A Nanobody on a Helix-Turn-Helix Protein: Problems and Solutions

How can one small protein grip a surface that is greasy in one patch, positively charged in another, and elsewhere offers little but bare backbone? That is the problem posed by this site on a YdaS family helix-turn-helix protein from Terasakiella, a fold best known for binding DNA. The binder is a nanobody, a single antibody domain that makes contact through three loops (CDR1, CDR2 and CDR3) and part of its framework. Structures and effects alike are computed here; none is measured.

Target sequence: MNDHLKEQAQQALKKALEPRGMKAAVSRAVGITIAAVSKWPVCPDEHVATVENVTGVSRQVLRPDLAEIFGKPPSAAE
Starting nanobody: QVQLVETGGGLVQAGGSLRLSCAASGSTSSIYTMGWFRQAPGKEREFVATINWSRGIPYYADSVKGRFTISRDNGKNMVYLQMHSLKPEDTAIYYCAATAPLLSNPFEPYRYWGQGTQVTVSS

Modelled complex:
Amino acid sequence: MNDHLKEQAQQALKKALEPRGMKAAVSRAVGITIAAVSKWPVCPDEHVATVENVTGVSRQVLRPDLAEIFGKPPSAAE
Amino acid sequence: QVQLVETGGGLVQAGGSLRLSCAASGSTSSIYTMGWFRQAPGKEREFVATINWSRGIPYYADSVKGRFTISRDNGKNMVYLQMHSLKPEDTAIYYCAATAPLLSNPFEPYRYWGQGTQVTVSS
Repeated sequence: MNDHLKEQAQQALKKALEPRGMKAAVSRAVGITIAAVSKWPVCPDEHVATVENVTGVSRQVLRPDLAEIFGKPPSAAE
Repeated sequence: QVQLVETGGGLVQAGGSLRLSCAASGSTSSIYTMGWFRQAPGKEREFVATINWSRGIPYYADSVKGRFTISRDNGKNMVYLQMHSLKPEDTAIYYCAATAPLLSNPFEPYRYWGQGTQVTVSS
């Protein structure tokens, strides 16, 4: 992952978890401690779908380095 | 461009109920997730609830779990927040917000926000 994409992924996760109470909700949904979530440098591959579902921040935004693998996200009309 | 409009706020006694509605209009096919956030004076914005648009799975802040229910109407681009057992600490401006699946700035993951609706819970 190049430095620009790593920085984008770091900022996306930081912003996704920024609202008060969001980190606790993510911690509960993935089944790990808040401390463990706080140590994530980027959203881990295995938790991207769960973090997306809890925070509303799409997997393509959380991990722009993986966006081609994910494909296009579903639209509201689905 | 997406516009979000909240309705249903007001003054209610502790223990009471309110239902907030959020209507989305415009280019709504770009919406990925909708949610409710709140902000009381002098406090940081707080996550309340989110609902994934395609799967309809809700998530709640601990402070509202069991008392609030987020839901959606697929055919009408509407999201609701049903609030029960309201407490004075629930007093805040409640905002509806939406994400877009692509092109979201990592510094602004919720691109669309409503104007907010005031909820006041008196003791």

Numbers count along each chain from its first residue, not by an antibody scheme. On the target, M22 and A25 form a greasy patch, R20 and R28 carry positive charge, E52 carries negative charge, and the loop at G56 exposes backbone. Further along lie P73 and P74. In the starting model, the binder's F47 covers M22 and A25, its E46 and D62 pair with R20 and R28, and its CDRs reach the rest. Each design below alters the parent, the best design so far, and replaces it only if predicted to be better.

Problem: In CDR3, the binder's L102 rests against the target's P73. The mutation is L102->W, which trades a compact greasy side chain for a broad aromatic one. What happens to predicted binding?

Solution: Almost nothing; the design is computed to be neutral, and the parent stays. W102 still rests against P73, while a backbone hydrogen bond between the binder's S29 and the target's A76 disappears. Both side chains are nonpolar, so either can probably cover a proline.

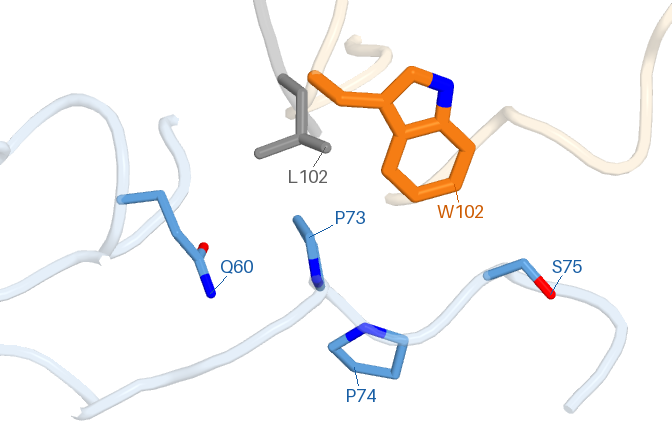
Close-up of L102->W, with the old side chain in gray, the new one in orange and the target's Q60, P73, P74 and S75 in blue. Throughout, dashed lines are the polar contacts of just the one model drawn; the text counts only contacts that most of the models share.

Problem: T33 in CDR1 sits against the target's G56, a residue with no side chain. The mutation T33->L brings a larger, purely greasy side chain to this spot. Is it an improvement?

Solution: The design is predicted to be severely damaging, so T33 remains. The modelled complex is too uncertain for any new contacts to be read. Leucine's extra bulk may simply not fit here.

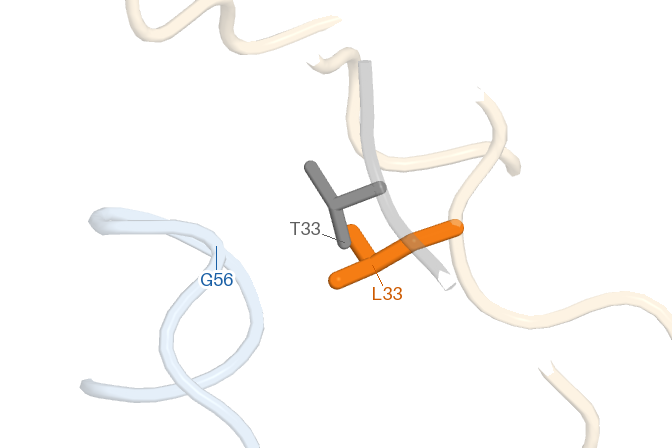
Close-up of T33->L beside the target's G56.

Problem: Near the end of CDR3, the side chain of Y110 makes a hydrogen bond to the backbone of the target's T55. In Y110->N, the new residue is still polar but is smaller and has no ring. Can it take over?

Solution: It scores far below the parent, which is kept. No reliable placement emerges for N110, so its contacts are unknown. Since asparagine can also form hydrogen bonds, the loss of the large aromatic ring is the likelier cause.

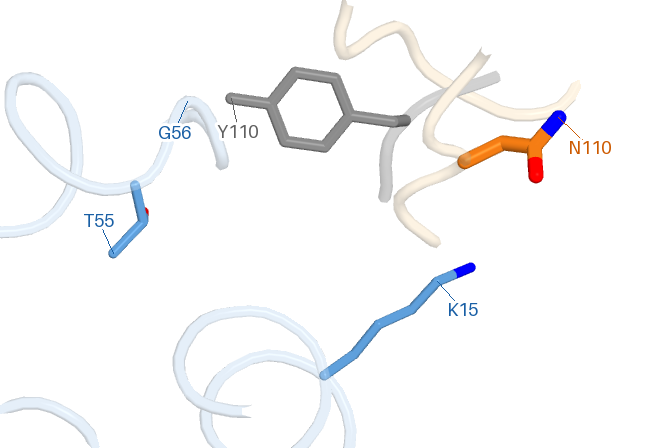
Close-up of Y110->N with the target's K15, T55 and G56.

Problem: F107, also in CDR3, lies against the target's Q11. The mutation F107->K replaces an aromatic ring with a long, positively charged chain. How does the design fare?

Solution: It is predicted to weaken binding, by a clear but not extreme margin, and F107 stays. The model does not settle on a trustworthy interface. Lysine gives up the ring and adds positive charge on a side of the site where the target already has K15, which probably does not help.

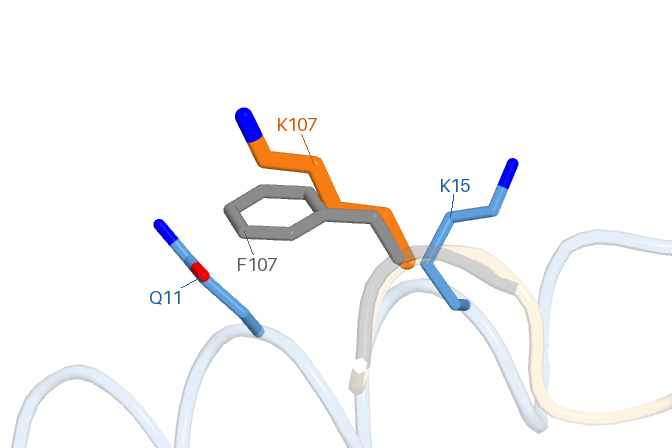
Close-up of F107->K with the target's Q11 and K15.

Problem: In CDR2, Y59 lies across the target's N53 and V54. The mutation Y59->S swaps this big ring for one of the smallest polar side chains. What does the interface make of it?

Solution: The design is predicted to bind more tightly, and S59 is carried forward in the new parent. The contacts do not explain the gain: S59 touches only V54, the S29 bond with A76 is lost, and T99 no longer rests on G56. A large ring is evidently not required here, but why serine does better stays open.

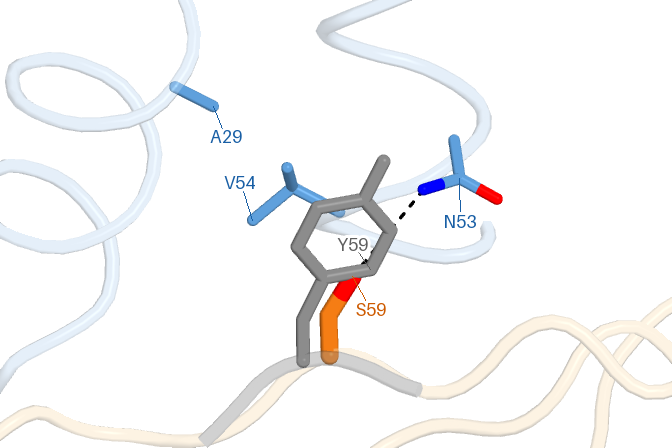
Close-up of Y59->S with the target's A29, N53 and V54.

Problem: Return to T33, still resting against the target's G56. The mutation T33->S keeps the hydroxyl group and removes one methyl group. Does so small a trim matter?

Solution: It is computed to be favorable, and S33 joins S59 in the parent. S33 still rests on G56 and now also forms a hydrogen bond to its backbone, while the binder's L102 gains contact with the target's Q60. The smaller side chain may sit more comfortably against the glycine.

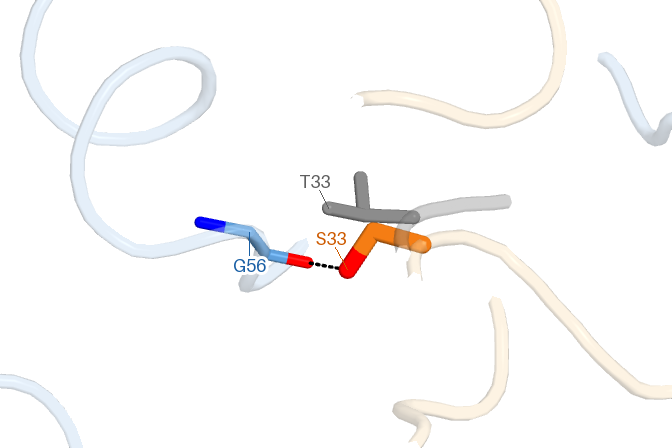
Close-up of T33->S beside the target's G56.

Problem: I31 in CDR1 has no steady contact with the target in the current parent. The mutation I31->G removes its side chain altogether. Is that harmless?

Solution: The design is predicted to bind much more weakly, and I31 is retained. G31 only grazes the target's S75. Y110 gains contact with T55, but the neighboring Y32 loses its hydrogen bond to E52 and its packing against E52 and S58. The isoleucine side chain may help indirectly, by supporting Y32.

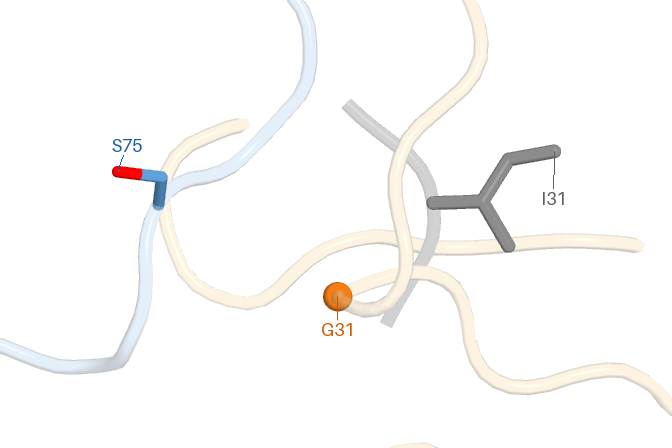
Close-up of I31->G, the old binder laid onto the new pose, with the target's S75.

Problem: Y110 forms its side-chain hydrogen bond to the backbone of the target's T55. The mutation Y110->R supplies a residue that is long and rich in hydrogen-bonding groups, but charged and without an aromatic ring. Can reach replace the ring?

Solution: The model's answer is a firm no: the design scores far below the parent, where Y110 remains. No dependable contacts can be listed for R110. Like asparagine, arginine lacks the tyrosine's ring, and that shared loss is a plausible reason.

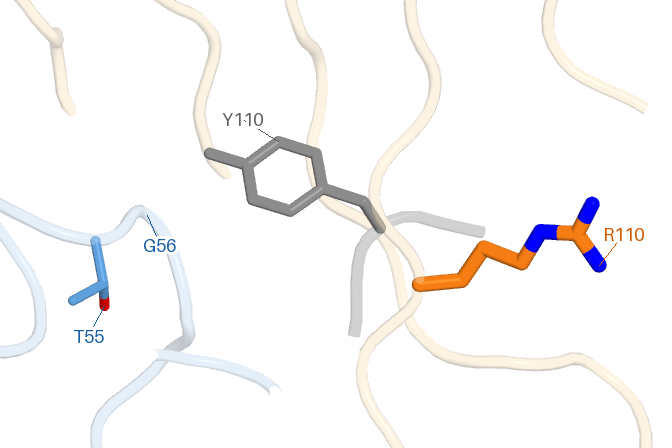
Close-up of Y110->R with the target's T55 and G56.

Problem: S33 now has a hydrogen bond to the backbone of the target's G56 and rests on that residue. The mutation S33->E installs a longer side chain with a negative charge. Does it hold the spot?

Solution: This is predicted to be highly damaging, and S33 stays. The predicted complex is too unsure to show where E33 goes. Glutamate is much bulkier than serine, and its charge would probably be unwelcome in a region that includes the target's own E52.

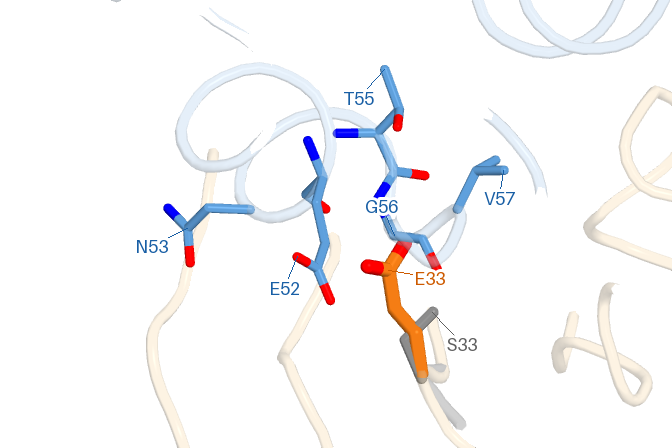
Close-up of S33->E, the variant laid onto the earlier design's pose, with the target's E52, N53, T55, G56 and V57.

Problem: Y32 in CDR1 makes a hydrogen bond to the target's E52 and packs against E52 and S58. The mutation Y32->I keeps a greasy side chain but drops the ring and the hydroxyl. Is grease enough?

Solution: Apparently not; the design is computed to be strongly unfavorable and is not adopted. I32 makes only slight contact with G56 and S58. Two other bonds vanish as well: the one from S33 to the G56 backbone and the one from P101's backbone to S58. Isoleucine cannot form the side-chain hydrogen bond to E52, a likely part of the loss.

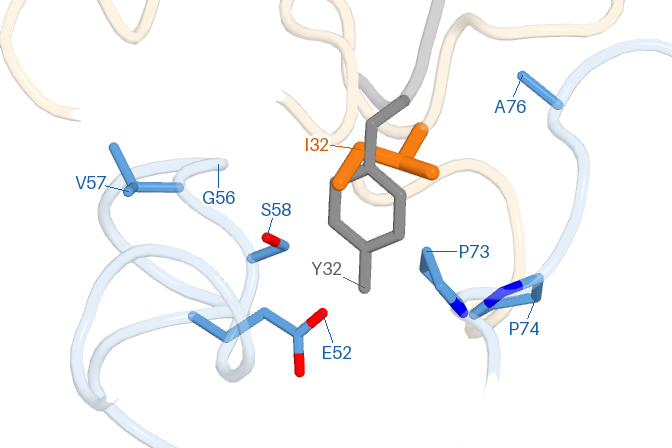
Close-up of Y32->I with the target's E52, G56, V57, S58, P73, P74 and A76.

Problem: Threonine, unlike isoleucine, has a hydroxyl group. In Y32->T, could that group stand in for the tyrosine that bonds to the target's E52 and packs on E52 and S58?

Solution: The design is predicted to weaken binding greatly, so Y32 stays in the parent. T32 has no lasting contact with the target. P101 now packs on S58 but loses its backbone bond there, and L102 leaves Q60. Threonine is probably too small to span the distance that tyrosine covers.

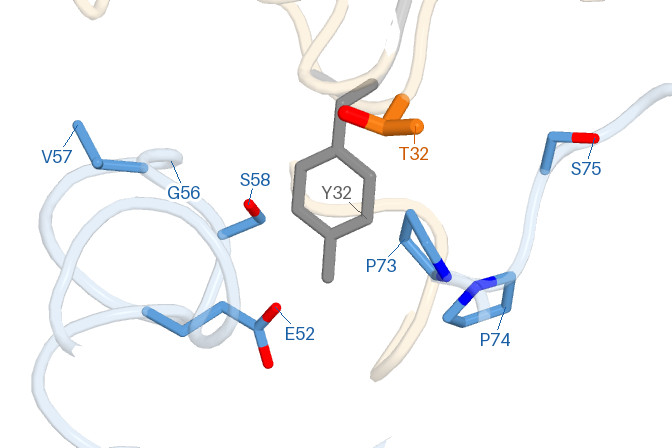
Close-up of Y32->T with the target's E52, G56, V57, S58, P73, P74 and S75.

Problem: In CDR2, I57 packs against the target's N53. The mutation I57->V shortens the side chain slightly while keeping it greasy. Does the trim cost anything?

Solution: Little or nothing; it is predicted to be tolerated, with no real change, and the parent keeps I57. V57 meets N53 only lightly. The two side chains are close in size and polarity, which fits the flat result.

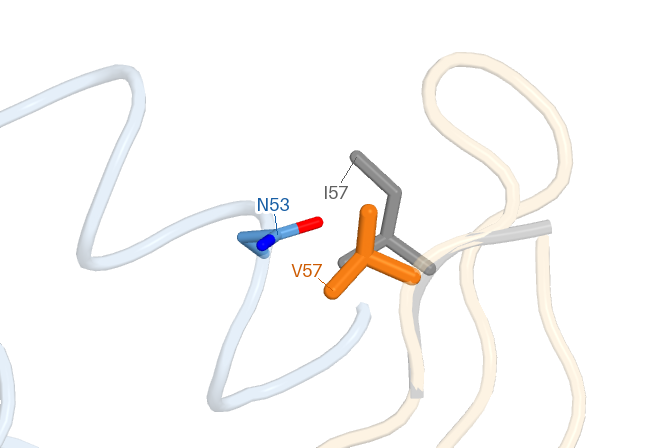
Close-up of I57->V beside the target's N53.

Problem: The same I57, packed on the target's N53, can be changed in the other direction. The mutation I57->F makes the side chain larger and aromatic. Does added size pay?

Solution: The design scores level with the parent, which stands. F57 also makes only light contact with N53. The interface seems undemanding here, as long as the side chain is nonpolar.

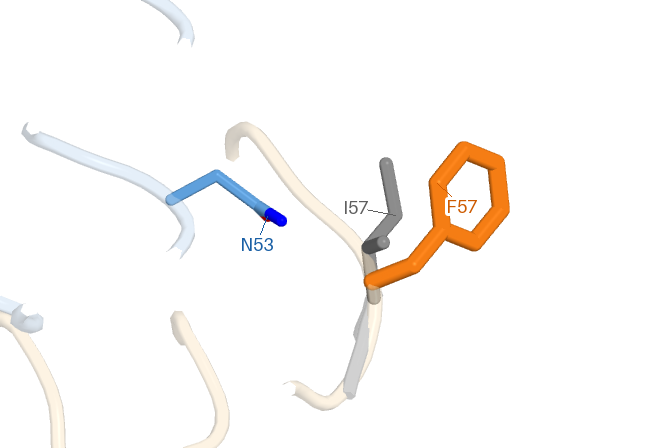
Close-up of I57->F beside the target's N53.

Problem: S33 bonds to the backbone of the target's G56 and packs on it. The mutation S33->Q offers a side chain that is polar and uncharged, but considerably longer. Does keeping the polarity suffice?

Solution: It does not, by the model's reckoning: the design is predicted to bind far more weakly, and S33 is kept. The placement of Q33 cannot be trusted enough to describe. With no charge to blame, size is the more likely obstacle.

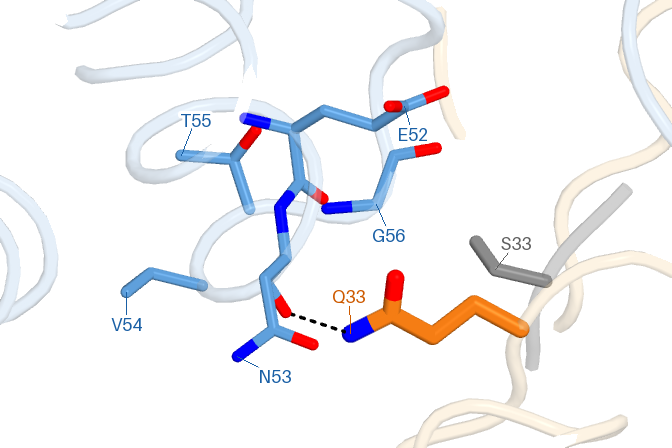
Close-up of S33->Q with the target's E52, N53, V54, T55 and G56.

Problem: T50 in CDR2 makes a side-chain hydrogen bond to the backbone of the target's V54. The mutation T50->S keeps the hydroxyl and loses a methyl group. Is this a near-neutral swap?

Solution: Far from it; the design is computed to be markedly unfavorable, and T50 remains. S50 keeps the bond to V54, yet S33 loses its own bond to the G56 backbone. The missing methyl group may matter, though the contacts do not fully account for so large a drop.

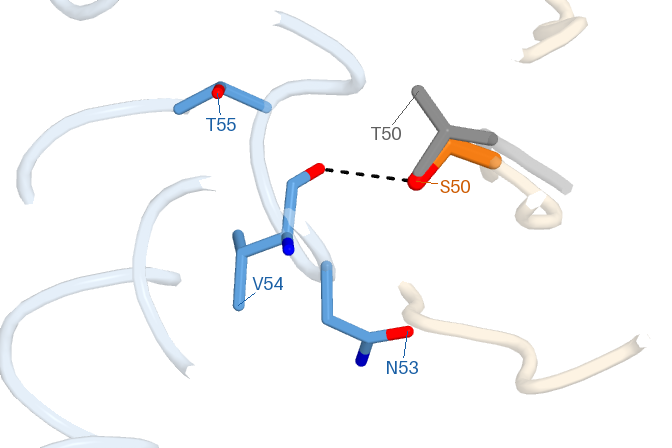
Close-up of T50->S with the target's N53, V54 and T55.

Problem: Leucine can be tried at position 33 again, this time in place of the serine that bonds to and packs on the target's G56. Does S33->L fare differently in the current parent?

Solution: No, the design is again predicted to be severely damaging, and S33 stays. The model offers no firm position for L33. Leucine is both too bulky, it seems, and unable to replace serine's side-chain hydrogen bond.

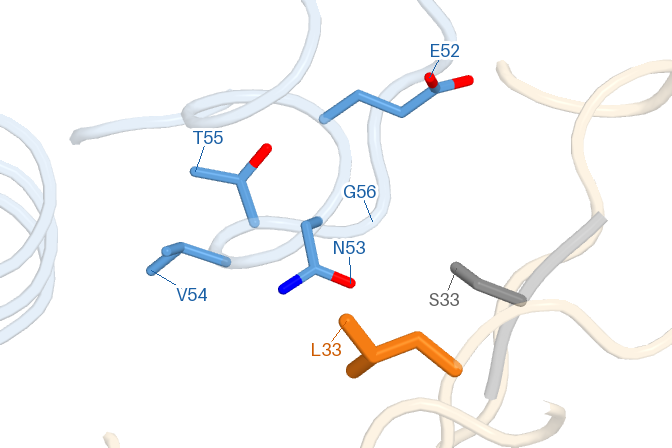
Close-up of S33->L with the target's E52, N53, V54, T55 and G56.

Problem: E108 in CDR3 has no steady contact with the target. The mutation E108->D shortens the side chain and preserves its negative charge. Does the interface notice?

Solution: Hardly; the design is predicted to be tolerated, on a par with the parent, which is unchanged. D108 has no steady contact either. A conservative swap away from the contacts would be expected to do little.

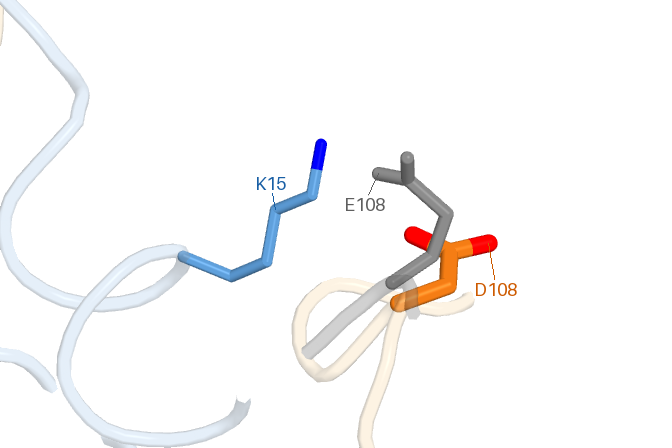
Close-up of E108->D with the target's K15.

Problem: T50 still makes its hydrogen bond to the backbone of the target's V54. The mutation T50->L gives up that bond for a larger, greasy side chain. Is the exchange worthwhile?

Solution: The design is predicted to be advantageous, and L50 enters the parent. L50 packs on the target's T55. S59 gains a hydrogen bond to the V54 backbone, and Y110 both bonds to the backbone of A16 and packs on A16, although F37 no longer touches M22. The added nonpolar bulk probably suits this spot, and the new contacts around it may contribute.

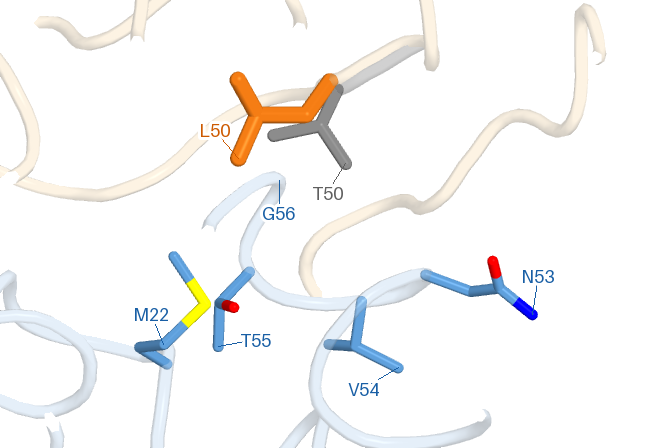
Close-up of T50->L with the target's M22, N53, V54, T55 and G56.

The best design overall is therefore the starting nanobody with Y59->S/T33->S/T50->L, predicted to bind far more tightly than the start.

Final nanobody: QVQLVETGGGLVQAGGSLRLSCAASGSTSSIYSMGWFRQAPGKEREFVALINWSRGIPSYADSVKGRFTISRDNGKNMVYLQMHSLKPEDTAIYYCAATAPLLSNPFEPYRYWGQGTQVTVSS

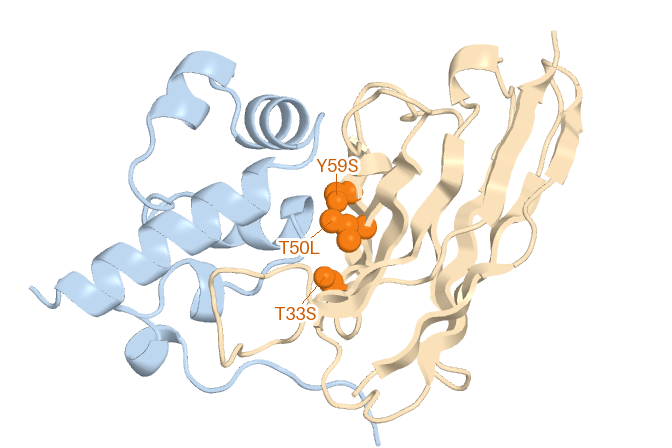
The whole final complex, with the target in pale blue, the binder in pale orange and the side chains that differ from the start as orange spheres.

What, then, does this target want from a binder? The predictions favor a small hydroxyl side chain at position 33, where serine bonds to the backbone of the target's G56; leucine, glutamate and glutamine all fare far worse. They favor tyrosine at 32, which both bonds to E52 and packs around it, and tyrosine at 110, which bonds to the backbone of A16 and T55. Neither tyrosine has a working substitute among the residues tried. At 50, leucine is preferred to threonine, and serine is poor. At 59, serine is preferred to tyrosine, for reasons the contacts leave unclear. An aromatic residue at 107 is favored over lysine, and isoleucine at 31 over glycine, even without a steady contact of its own. Positions 57, 102 and 108 accept the similar residues tried. In the final model, F47 also covers M22 and A25, and D62 pairs with R28, but neither was varied, so their importance is only inferred. The things to avoid are bulk against G56, the loss of either tyrosine, and positive charge at 107.